# Redesigning a nanobody against SdhE

The target was the FAD assembly factor SdhE from Anaplasmataceae.

Target sequence: MNELLVKRKKLLYRSLHRGCKEMDIILGNFASHYIHLLSSEDIDKYETIVSTNDHQLYKYIIGQDPIPQYLDNSIMKNIISFNESLVRSKLLA

Starting nanobody, numbered sequentially along the chain: QLQLVESGGGLVQAGGSMRLSCAASRNISLDVLGWHRQAPGKQRELVAKIFFASTYYADSVKGRFTISRDNTKNTVYLQMNSLKVEDTAVYYCAASPPGTGETYWGQGTQVTVSS

The predicted pose of the binder on its target:
């Protein structure tokens, strides 16, 4: 449990401190709202996603490039859904 | 401000099935949604959670209960199979919108499992 707590804190920090404003917003908000709900298995999936280059990751999230198999998991689907809902929420505001 | 209304509770025999519904007064696609339960004299406990495609279940209900939702109806469900007498409780729907940490609760629906 302590190991998982430390991993969550590190991933939250990495999500909030990308080198790209779009990825700061997407991953920063996703992690801030949901990281404490992720199981250890889901945290491992999220870590793999967070370790991906921002330029490539952004293209996967917005659908410009197909998602490679090693990133094709439930957490990636959640991030895509979260971003779609965030964009829709802004349009409805 | 979010209103949650549970339905579908009642009396059921052990081994039976029941489906609870929770209707929300607004879009809940971004909320962390859950079912909790409280048996007489006990603390309220988490039964299941869902956000997007991710689900979590208490060990006591794994394999027997399924949480799901229909975003077009702003509704979250709890399918309960292989019910046991110890599942007897008031079941509460919960929703936690992103940002504030607030949790909104329904009024609860009674589930009674008879032997």
């Amino acid at each position: 449990m302590n190991e998982l707590l430390v991993k969550r804190k590190k991933l939250l920090y990495r999500s909030l401190h990308r080198g790209c404003k779009e990825m700061d917003i997407i991953l920063g908000n996703f992690a801030s709202h949901y990281i404490h709900l992720l199981s250890s298995e889901d945290i491992d999936k999220y870590e793999t996603i967070v370790s991906t280059n921002d330029h490539q990751l952004y293209k996967y999230i917005i659908g410009q490039d197909p998602i490679p198999q090693y990133l094709d998991n439930s957490i990636m689907k959640n991030i895509i859904s979260f971003n779609e809902s965030l964009v829709r929420s802004k349009l409805l505001a | 401000q979010l209103q949650l209304v549970e339905s579908g509770g009642g009396l059921v025999q052990a081994g039976g099935s029941m489906r609870l519904s929770c209707a929300a007064s607004r879009n809940i696609s971004l909320d962390v949604l859950g079912w909790h339960r409280q048996a007489p004299g006990k603390q309220r406990e988490l039964v299941a959670k869902i956000f997007f495609a991710s689900t979590y279940y208490a060990d006591s209900v794994k394999g027997r209960f399924t949480i799901s939702r229909d975003n077009t109806k702003n509704t979250v469900y709890l399918q309960m199979n292989s019910l046991k007498v110890e599942d007897t409780a008031v079941y509460y729907c919960a929703a936690s919108p992103p940002g504030t940490g607030e949790t909104y609760w329904g009024q609860g629906t009674q589930v009674t499992v008879s032997s």

All structures and binding effects described here were predicted by computation, and none was measured in an experiment.

## Step 1: Positions 51, 98 and 99

The binder received leucine in place of Phe51 in CDR2, plus leucine in place of Pro98 and aspartate in place of Gly99 in CDR3. The starting design had no reliable placement on the target, so the old residues' contacts were unknown. With these swaps, the binder was expected to bind less tightly. Its placement stayed uncertain, and no single swap could be blamed.

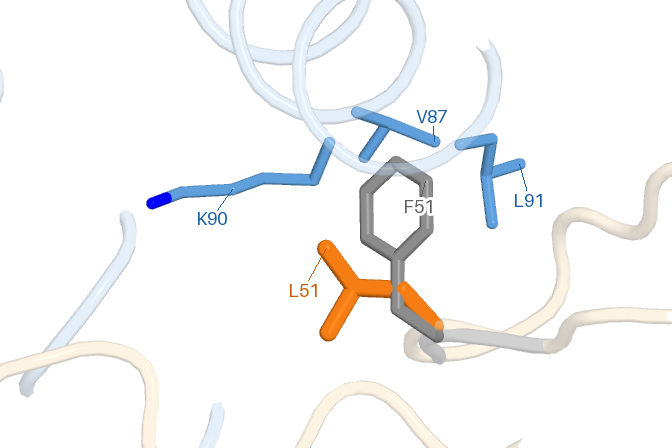
Leucine (orange) in place of Phe51 (gray), with the old binder laid onto the new pose and target Val87, Lys90 and Leu91 in blue. The close-ups each come from a single predicted structure, whose polar contacts are dashed; the description keeps to bonds found in a majority of the models.

## Step 2: Positions 51 and 53

CDR2 took histidine in place of Phe51 and leucine in place of Ala53, neither of which had known partners. In silico, the pair lowered affinity for the target. No trustworthy complex emerged to explain why, and the starting design remained the parent sequence.

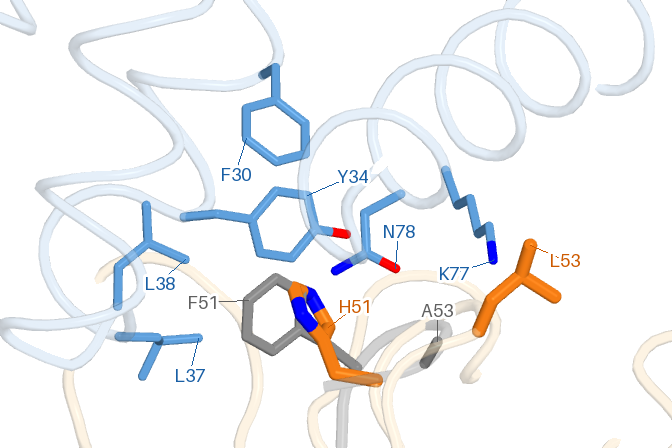
Histidine in place of Phe51 and leucine in place of Ala53, with target Phe30, Tyr34, Leu37, Leu38, Lys77 and Asn78.

## Step 3: Positions 29, 51 and 52

This step put threonine in place of Ser29 in CDR1, histidine in place of Phe51 and methionine in place of Phe52, again with no earlier contacts to consult. The variant was predicted to bind more weakly than the parent sequence. It could not be positioned with confidence either, leaving the cause open.

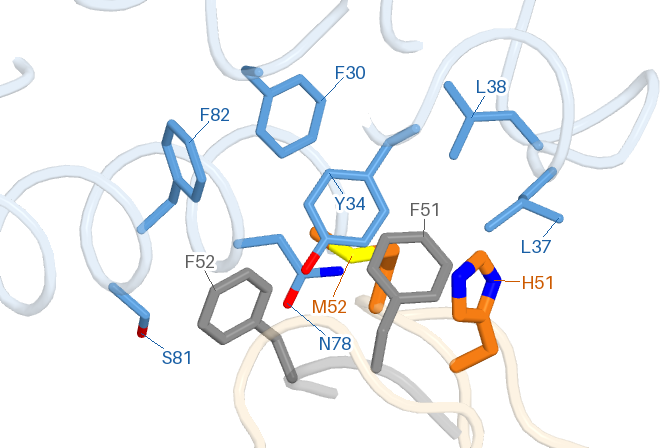
Methionine in place of Phe52 and histidine in place of Phe51, with target residues including Tyr34, Asn78 and Phe82.

## Step 4: Positions 52 and 56

Next came leucine in place of Phe52 and aspartate in place of Tyr56, two CDR2 aromatics with undefined contacts. Predicted affinity for the target improved, and both swaps entered the parent sequence.

The binder now had a credible pose. Leu52 lay against target Tyr34, Asn78 and Phe82, while Asp56 made no lasting contact. Leucine probably suited this partly aromatic surface, although this step alone could not separate the two swaps.

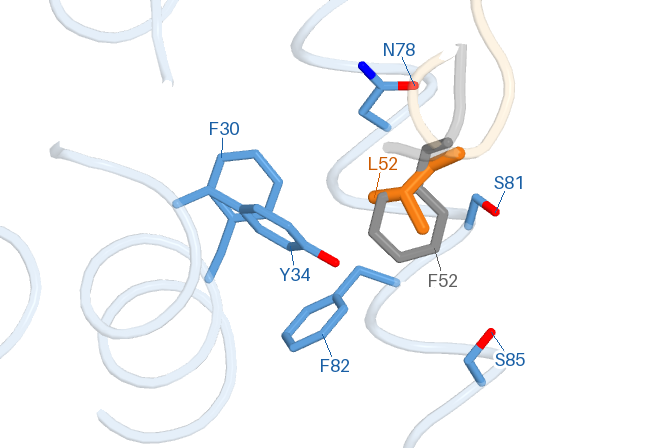
Leucine in place of Phe52, with target Phe30, Tyr34, Asn78, Ser81, Phe82 and Ser85.

## Step 5: Position 52

Asparagine went in place of Leu52, which had touched target Tyr34, Asn78 and Phe82. In the predictions, this variant performed worse than the parent sequence, and its placement became uncertain. Asparagine is close to leucine in size but polar, suggesting that the target's rings needed a nonpolar partner.

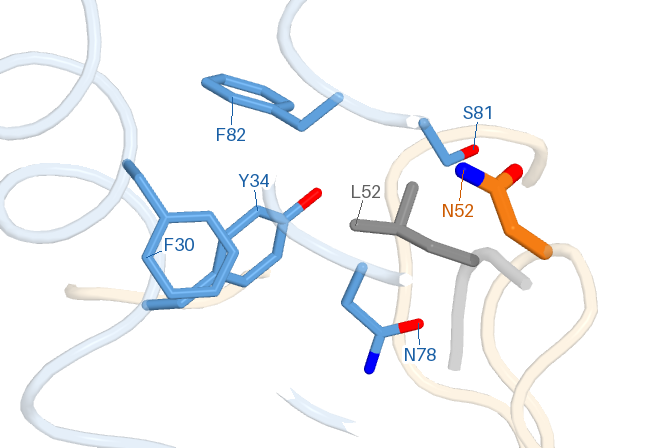
Asparagine in place of Leu52, laid onto the earlier design's pose, with target Phe30, Tyr34, Asn78, Ser81 and Phe82.

## Step 6: Position 53

The binder's Ala53 rested on target Lys77 and hydrogen-bonded through its backbone to target Asn78. Given asparagine in place of Ala53, the binder was predicted to bind worse. No dependable pose remained. One possible reason was that the polar amide gave up water without finding a hydrogen-bond partner.

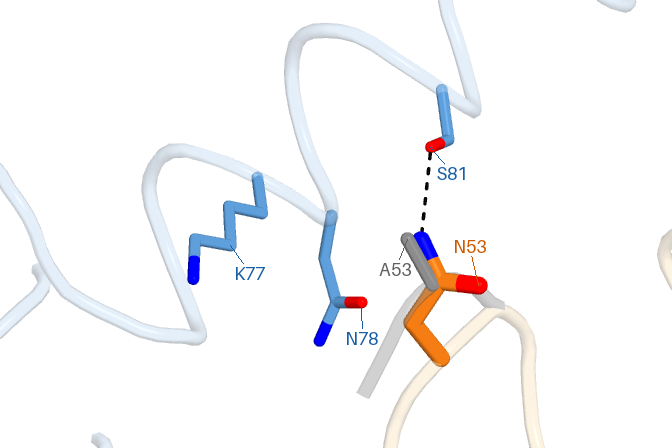
Asparagine in place of Ala53, with target Lys77, Asn78 and Ser81.

## Step 7: Position 30

CDR1 received histidine in place of Leu30, which had contacted target Phe82 and made a backbone hydrogen bond to target Tyr34. With this swap, the binder was expected to bind more tightly, and His30 was carried forward.

Histidine kept both interactions and added a hydrogen bond to target Ser85. Its ring can pack and hydrogen-bond at once, which likely suited a spot offering both an aromatic ring and a hydroxyl.

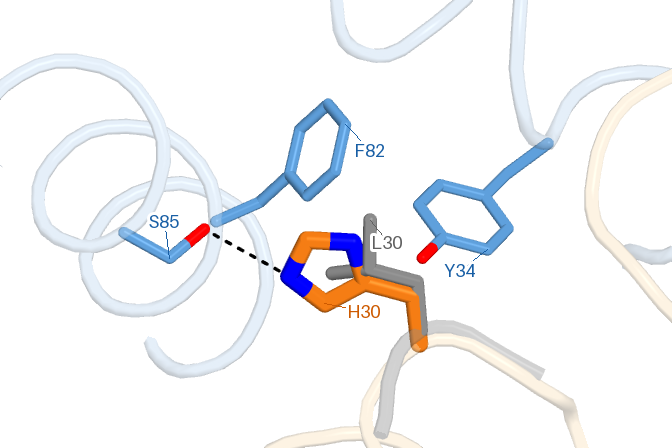
Histidine in place of Leu30, with target Tyr34, Phe82 and Ser85.

## Step 8: Position 99

Leucine went in place of Gly99, whose backbone had hydrogen-bonded to the backbone of target His33. In silico, the swap lowered affinity sharply, and the binder lost its defined placement. The contacts did not explain this, since leucine has the same backbone bonding groups.

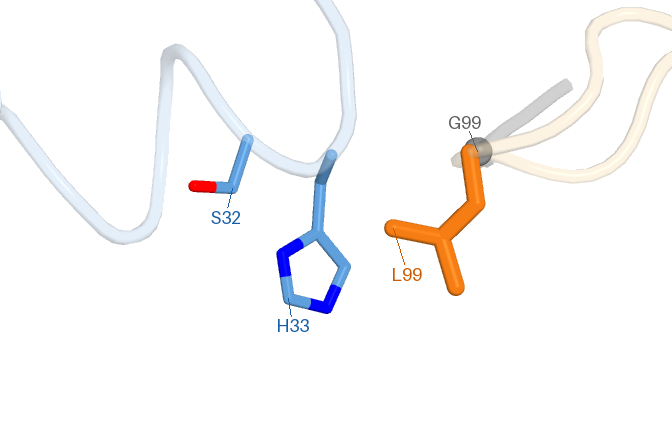
Leucine in place of Gly99, with target Ser32 and His33.

## Step 9: Position 51

This step tested tyrosine in place of Phe51. The phenylalanine had nestled among target Phe30, Tyr34, Leu38 and Asn78, with a backbone hydrogen bond to Asn78. The variant was predicted to bind far more weakly than the parent sequence and had no reliable pose. Tyrosine adds only a hydroxyl, so this largely hydrophobic site probably lacked the room or a polar partner for it.

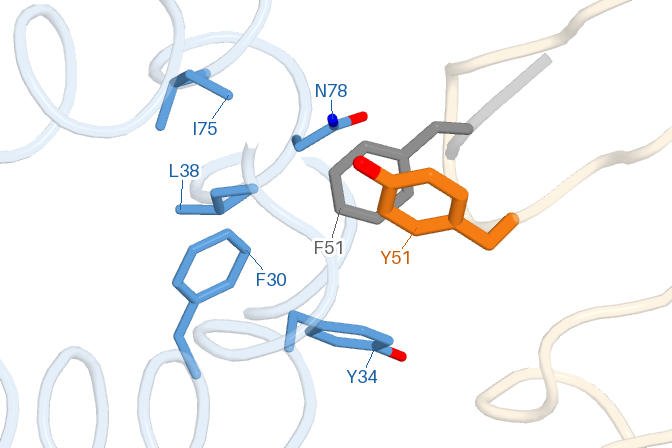
Tyrosine in place of Phe51, with target Phe30, Tyr34, Leu38, Ile75 and Asn78.

## Step 10: Positions 52 and 96

The swaps were valine in place of Leu52, which had met target Tyr34, Asn78 and Phe82, and glycine in place of Ser96, a CDR3 residue touching target Leu37. Computed affinity worsened greatly, and the complex became ill-defined. Both swaps removed side-chain atoms and may have cost packing, but their effects could not be separated.

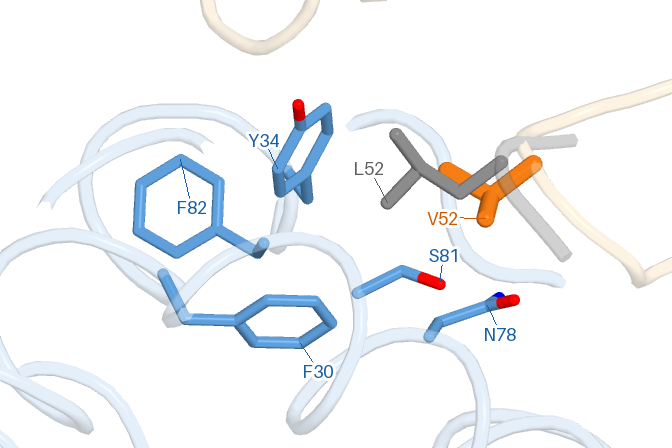
Valine in place of Leu52, with target Phe30, Tyr34, Asn78, Ser81 and Phe82.

## Step 11: Position 54

CDR2 took glutamine in place of Ser54, which had hydrogen-bonded to target Asn78 through both backbone and side chain. The modelled variant performed far worse than the parent sequence and could not be placed reliably. Glutamine can also form hydrogen bonds, but it probably overshot a partner that serine's short hydroxyl just reached.

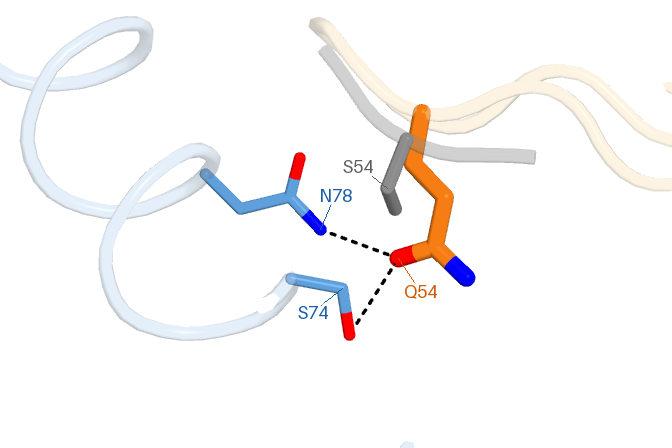
Glutamine in place of Ser54, with target Ser74 and Asn78.

## Step 12: Position 51

The binder's Phe51 still sat against target Phe30, Tyr34, Leu38 and Asn78, its backbone bonded to Asn78. Given methionine in place of Phe51, the binder was predicted to bind better, and this became the parent sequence.

Met51 retained the first three contacts but neither interaction with Asn78, while the binder's Val32 gained a contact with target Tyr34. A flexible nonpolar chain may have fitted the site more comfortably than a rigid ring.

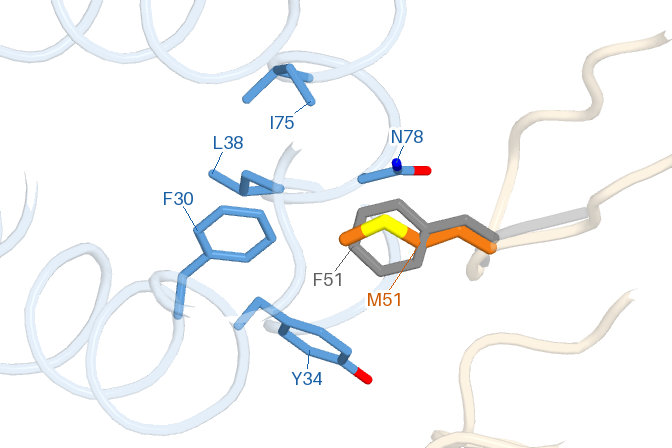
Methionine in place of Phe51, with target Phe30, Tyr34, Leu38, Ile75 and Asn78.

## Step 13: Positions 53 and 99

Valine went in place of Ala53, and leucine in place of Gly99. Ala53 had touched target Lys77, and the two backbones had bonded to target Asn78 and His33, respectively. With these swaps, the binder was expected to bind about as tightly as before, so neither was kept.

The old interactions survived. Val53 added packing against target Asn78 and Ser81, Leu99 leaned on His33, and Met51 gained a backbone hydrogen bond to Asn78. Extra contacts thus did not guarantee better predicted binding. Still, the leucine that proved so costly in step 8 was tolerated here, perhaps because of Met51 or Val53.

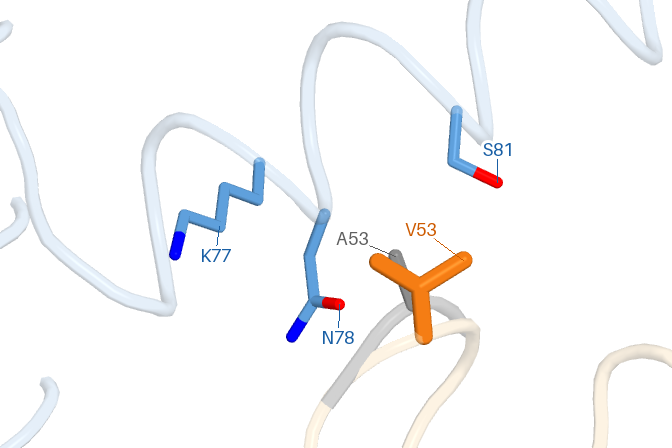
Valine in place of Ala53, with target Lys77, Asn78 and Ser81.

## Step 14: Positions 51 and 99

The binder received valine in place of Met51, which had contacted target Phe30, Tyr34 and Leu38, and tyrosine in place of Gly99, the backbone partner of target His33. In silico, the pair reduced affinity severely and left no convincing pose. Valine may have been too short, tyrosine too bulky, or both.

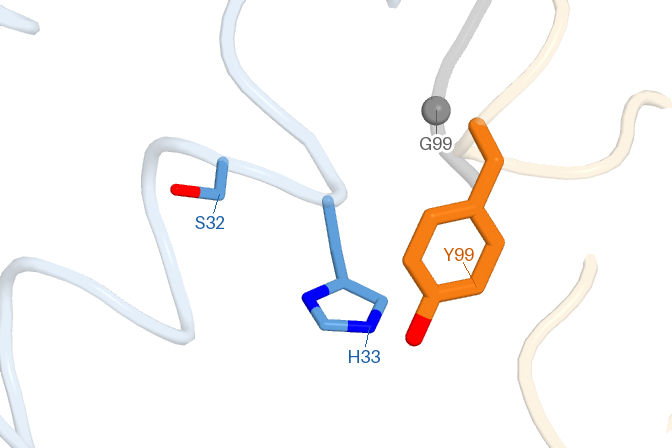
Tyrosine in place of Gly99, laid onto the earlier design's pose, with target Ser32 and His33.

## Step 15: Position 52

Phenylalanine in place of Leu52 restored the starting residue where leucine had touched target Tyr34, Asn78 and Phe82. This binder was predicted to bind far more weakly than the parent sequence.

The ring kept those partners and added target Ser81, but other contacts shifted. His30 traded packing on target Phe82 for Ser85, and Ala53 lost both its Lys77 contact and its hydrogen bond to Asn78. The larger side chain seemed to disturb its neighbours, which supported leucine as a source of the gain in step 4.

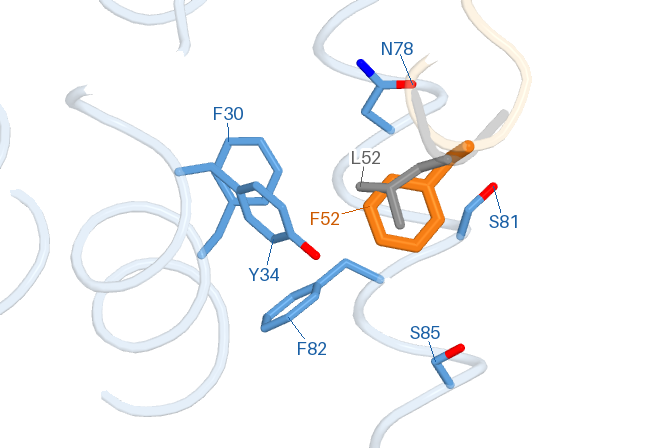
Phenylalanine in place of Leu52, with target Phe30, Tyr34, Asn78, Ser81, Phe82 and Ser85.

## Step 16: Positions 53, 96 and 99

This step combined valine in place of Ala53, threonine in place of Ser96 and leucine in place of Gly99. On the target, alanine had engaged Lys77 and Asn78, serine Leu37, and glycine the His33 backbone. Predicted affinity improved, and all three swaps were kept.

Val53 again added packing against Asn78 and Ser81, Thr96 stayed on Leu37, and Leu99 lay against His33 without the backbone bond. Met51 exchanged target Phe30 for Leu37 and bonded through its backbone to Asn78. Only Thr96 distinguished this variant from step 13, so it appeared to tip the balance in this combination, perhaps because its extra methyl group suited Leu37.

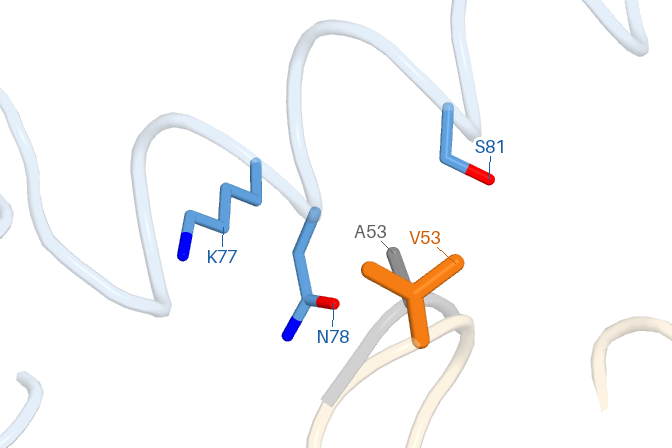
Valine in place of Ala53, with target Lys77, Asn78 and Ser81.

## Step 17: Positions 52, 54 and 99

The swaps were phenylalanine in place of Leu52, arginine in place of Ser54 and isoleucine in place of Leu99. Leu52 had touched target Tyr34, Asn78 and Phe82, Ser54 had bonded to Asn78, and Leu99 had rested on target His33. The variant performed far worse than the parent sequence in the predictions, with no settled pose. Steps 11 and 15 cast suspicion on the added bulk in CDR2, but no swap was isolated here.

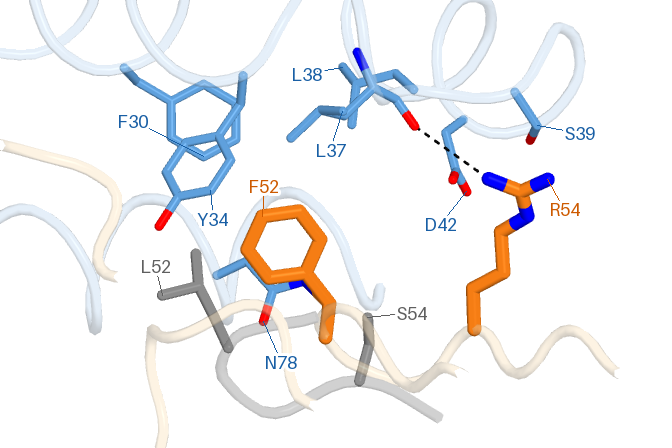
Phenylalanine in place of Leu52 and arginine in place of Ser54, with target residues including Tyr34, Leu38, Asp42 and Asn78.

## Step 18: Position 52

In the parent sequence, Leu52 still contacted target Tyr34, Asn78 and Phe82. Given only phenylalanine in place of Leu52, the binder was predicted to bind much worse and could no longer be positioned reliably. As in step 15, the ring was probably too large, and leucine stayed.

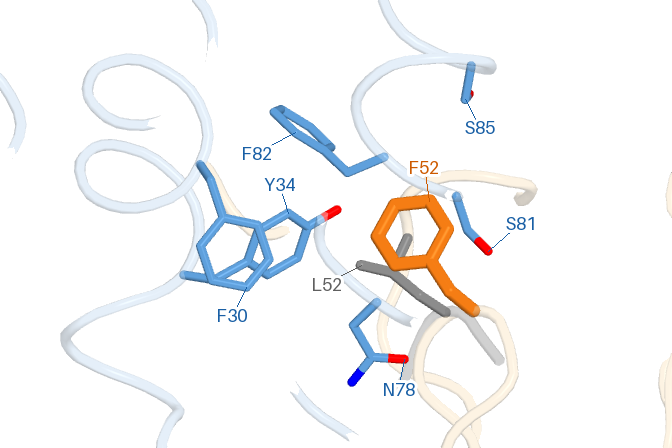
Phenylalanine in place of Leu52, with target Phe30, Tyr34, Asn78, Ser81, Phe82 and Ser85.

## The final design

The best design came from step 16. It had a confidently modelled interface and was predicted to bind far better than the start. Its new residues were His30, Met51, Leu52, Val53, Asp56, Thr96 and Leu99.

Final sequence: QLQLVESGGGLVQAGGSMRLSCAASRNISHDVLGWHRQAPGKQRELVAKIMLVSTDYADSVKGRFTISRDNTKNTVYLQMNSLKVEDTAVYYCAATPPLTGETYWGQGTQVTVSS

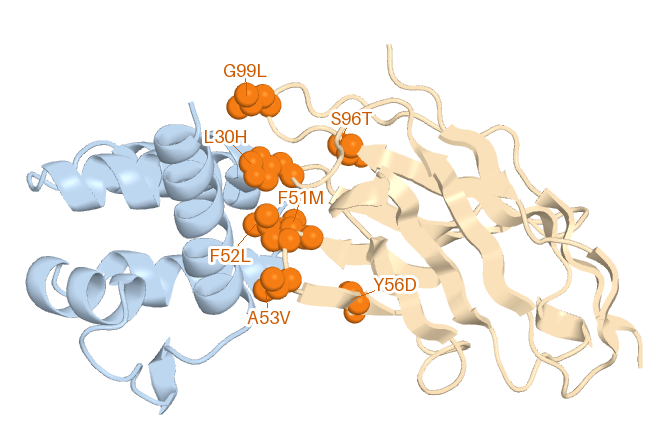
The whole final complex, with the target pale blue, the binder pale orange and side chains that differ from the start as orange spheres.

## What this target wanted from a binder

The predictions favored a closely fitted CDR2 on a mostly helical target surface. Position 51 did best with flexible, nonpolar methionine against target Tyr34, Leu37 and Leu38, and position 52 with leucine against Tyr34, Asn78 and Phe82. Small nonpolar alanine or valine suited position 53, and serine suited 54. Target Asn78 anchored the loop, bonding to the backbones of Met51, Val53 and Ser54 and to the serine hydroxyl.

Around that core, the predictions favored histidine at 30, spanning target Tyr34, Phe82 and Ser85, and threonine at 96 against Leu37. The binder's Val32 and Pro98 added packing around target Tyr34, while leucine at 99 was tolerated only alongside other swaps.

They disfavored tyrosine at 51, phenylalanine at 52, asparagine at 52 or 53, and the longer glutamine at 54. Across this loop, matching size and polarity appeared to matter more than adding contacts.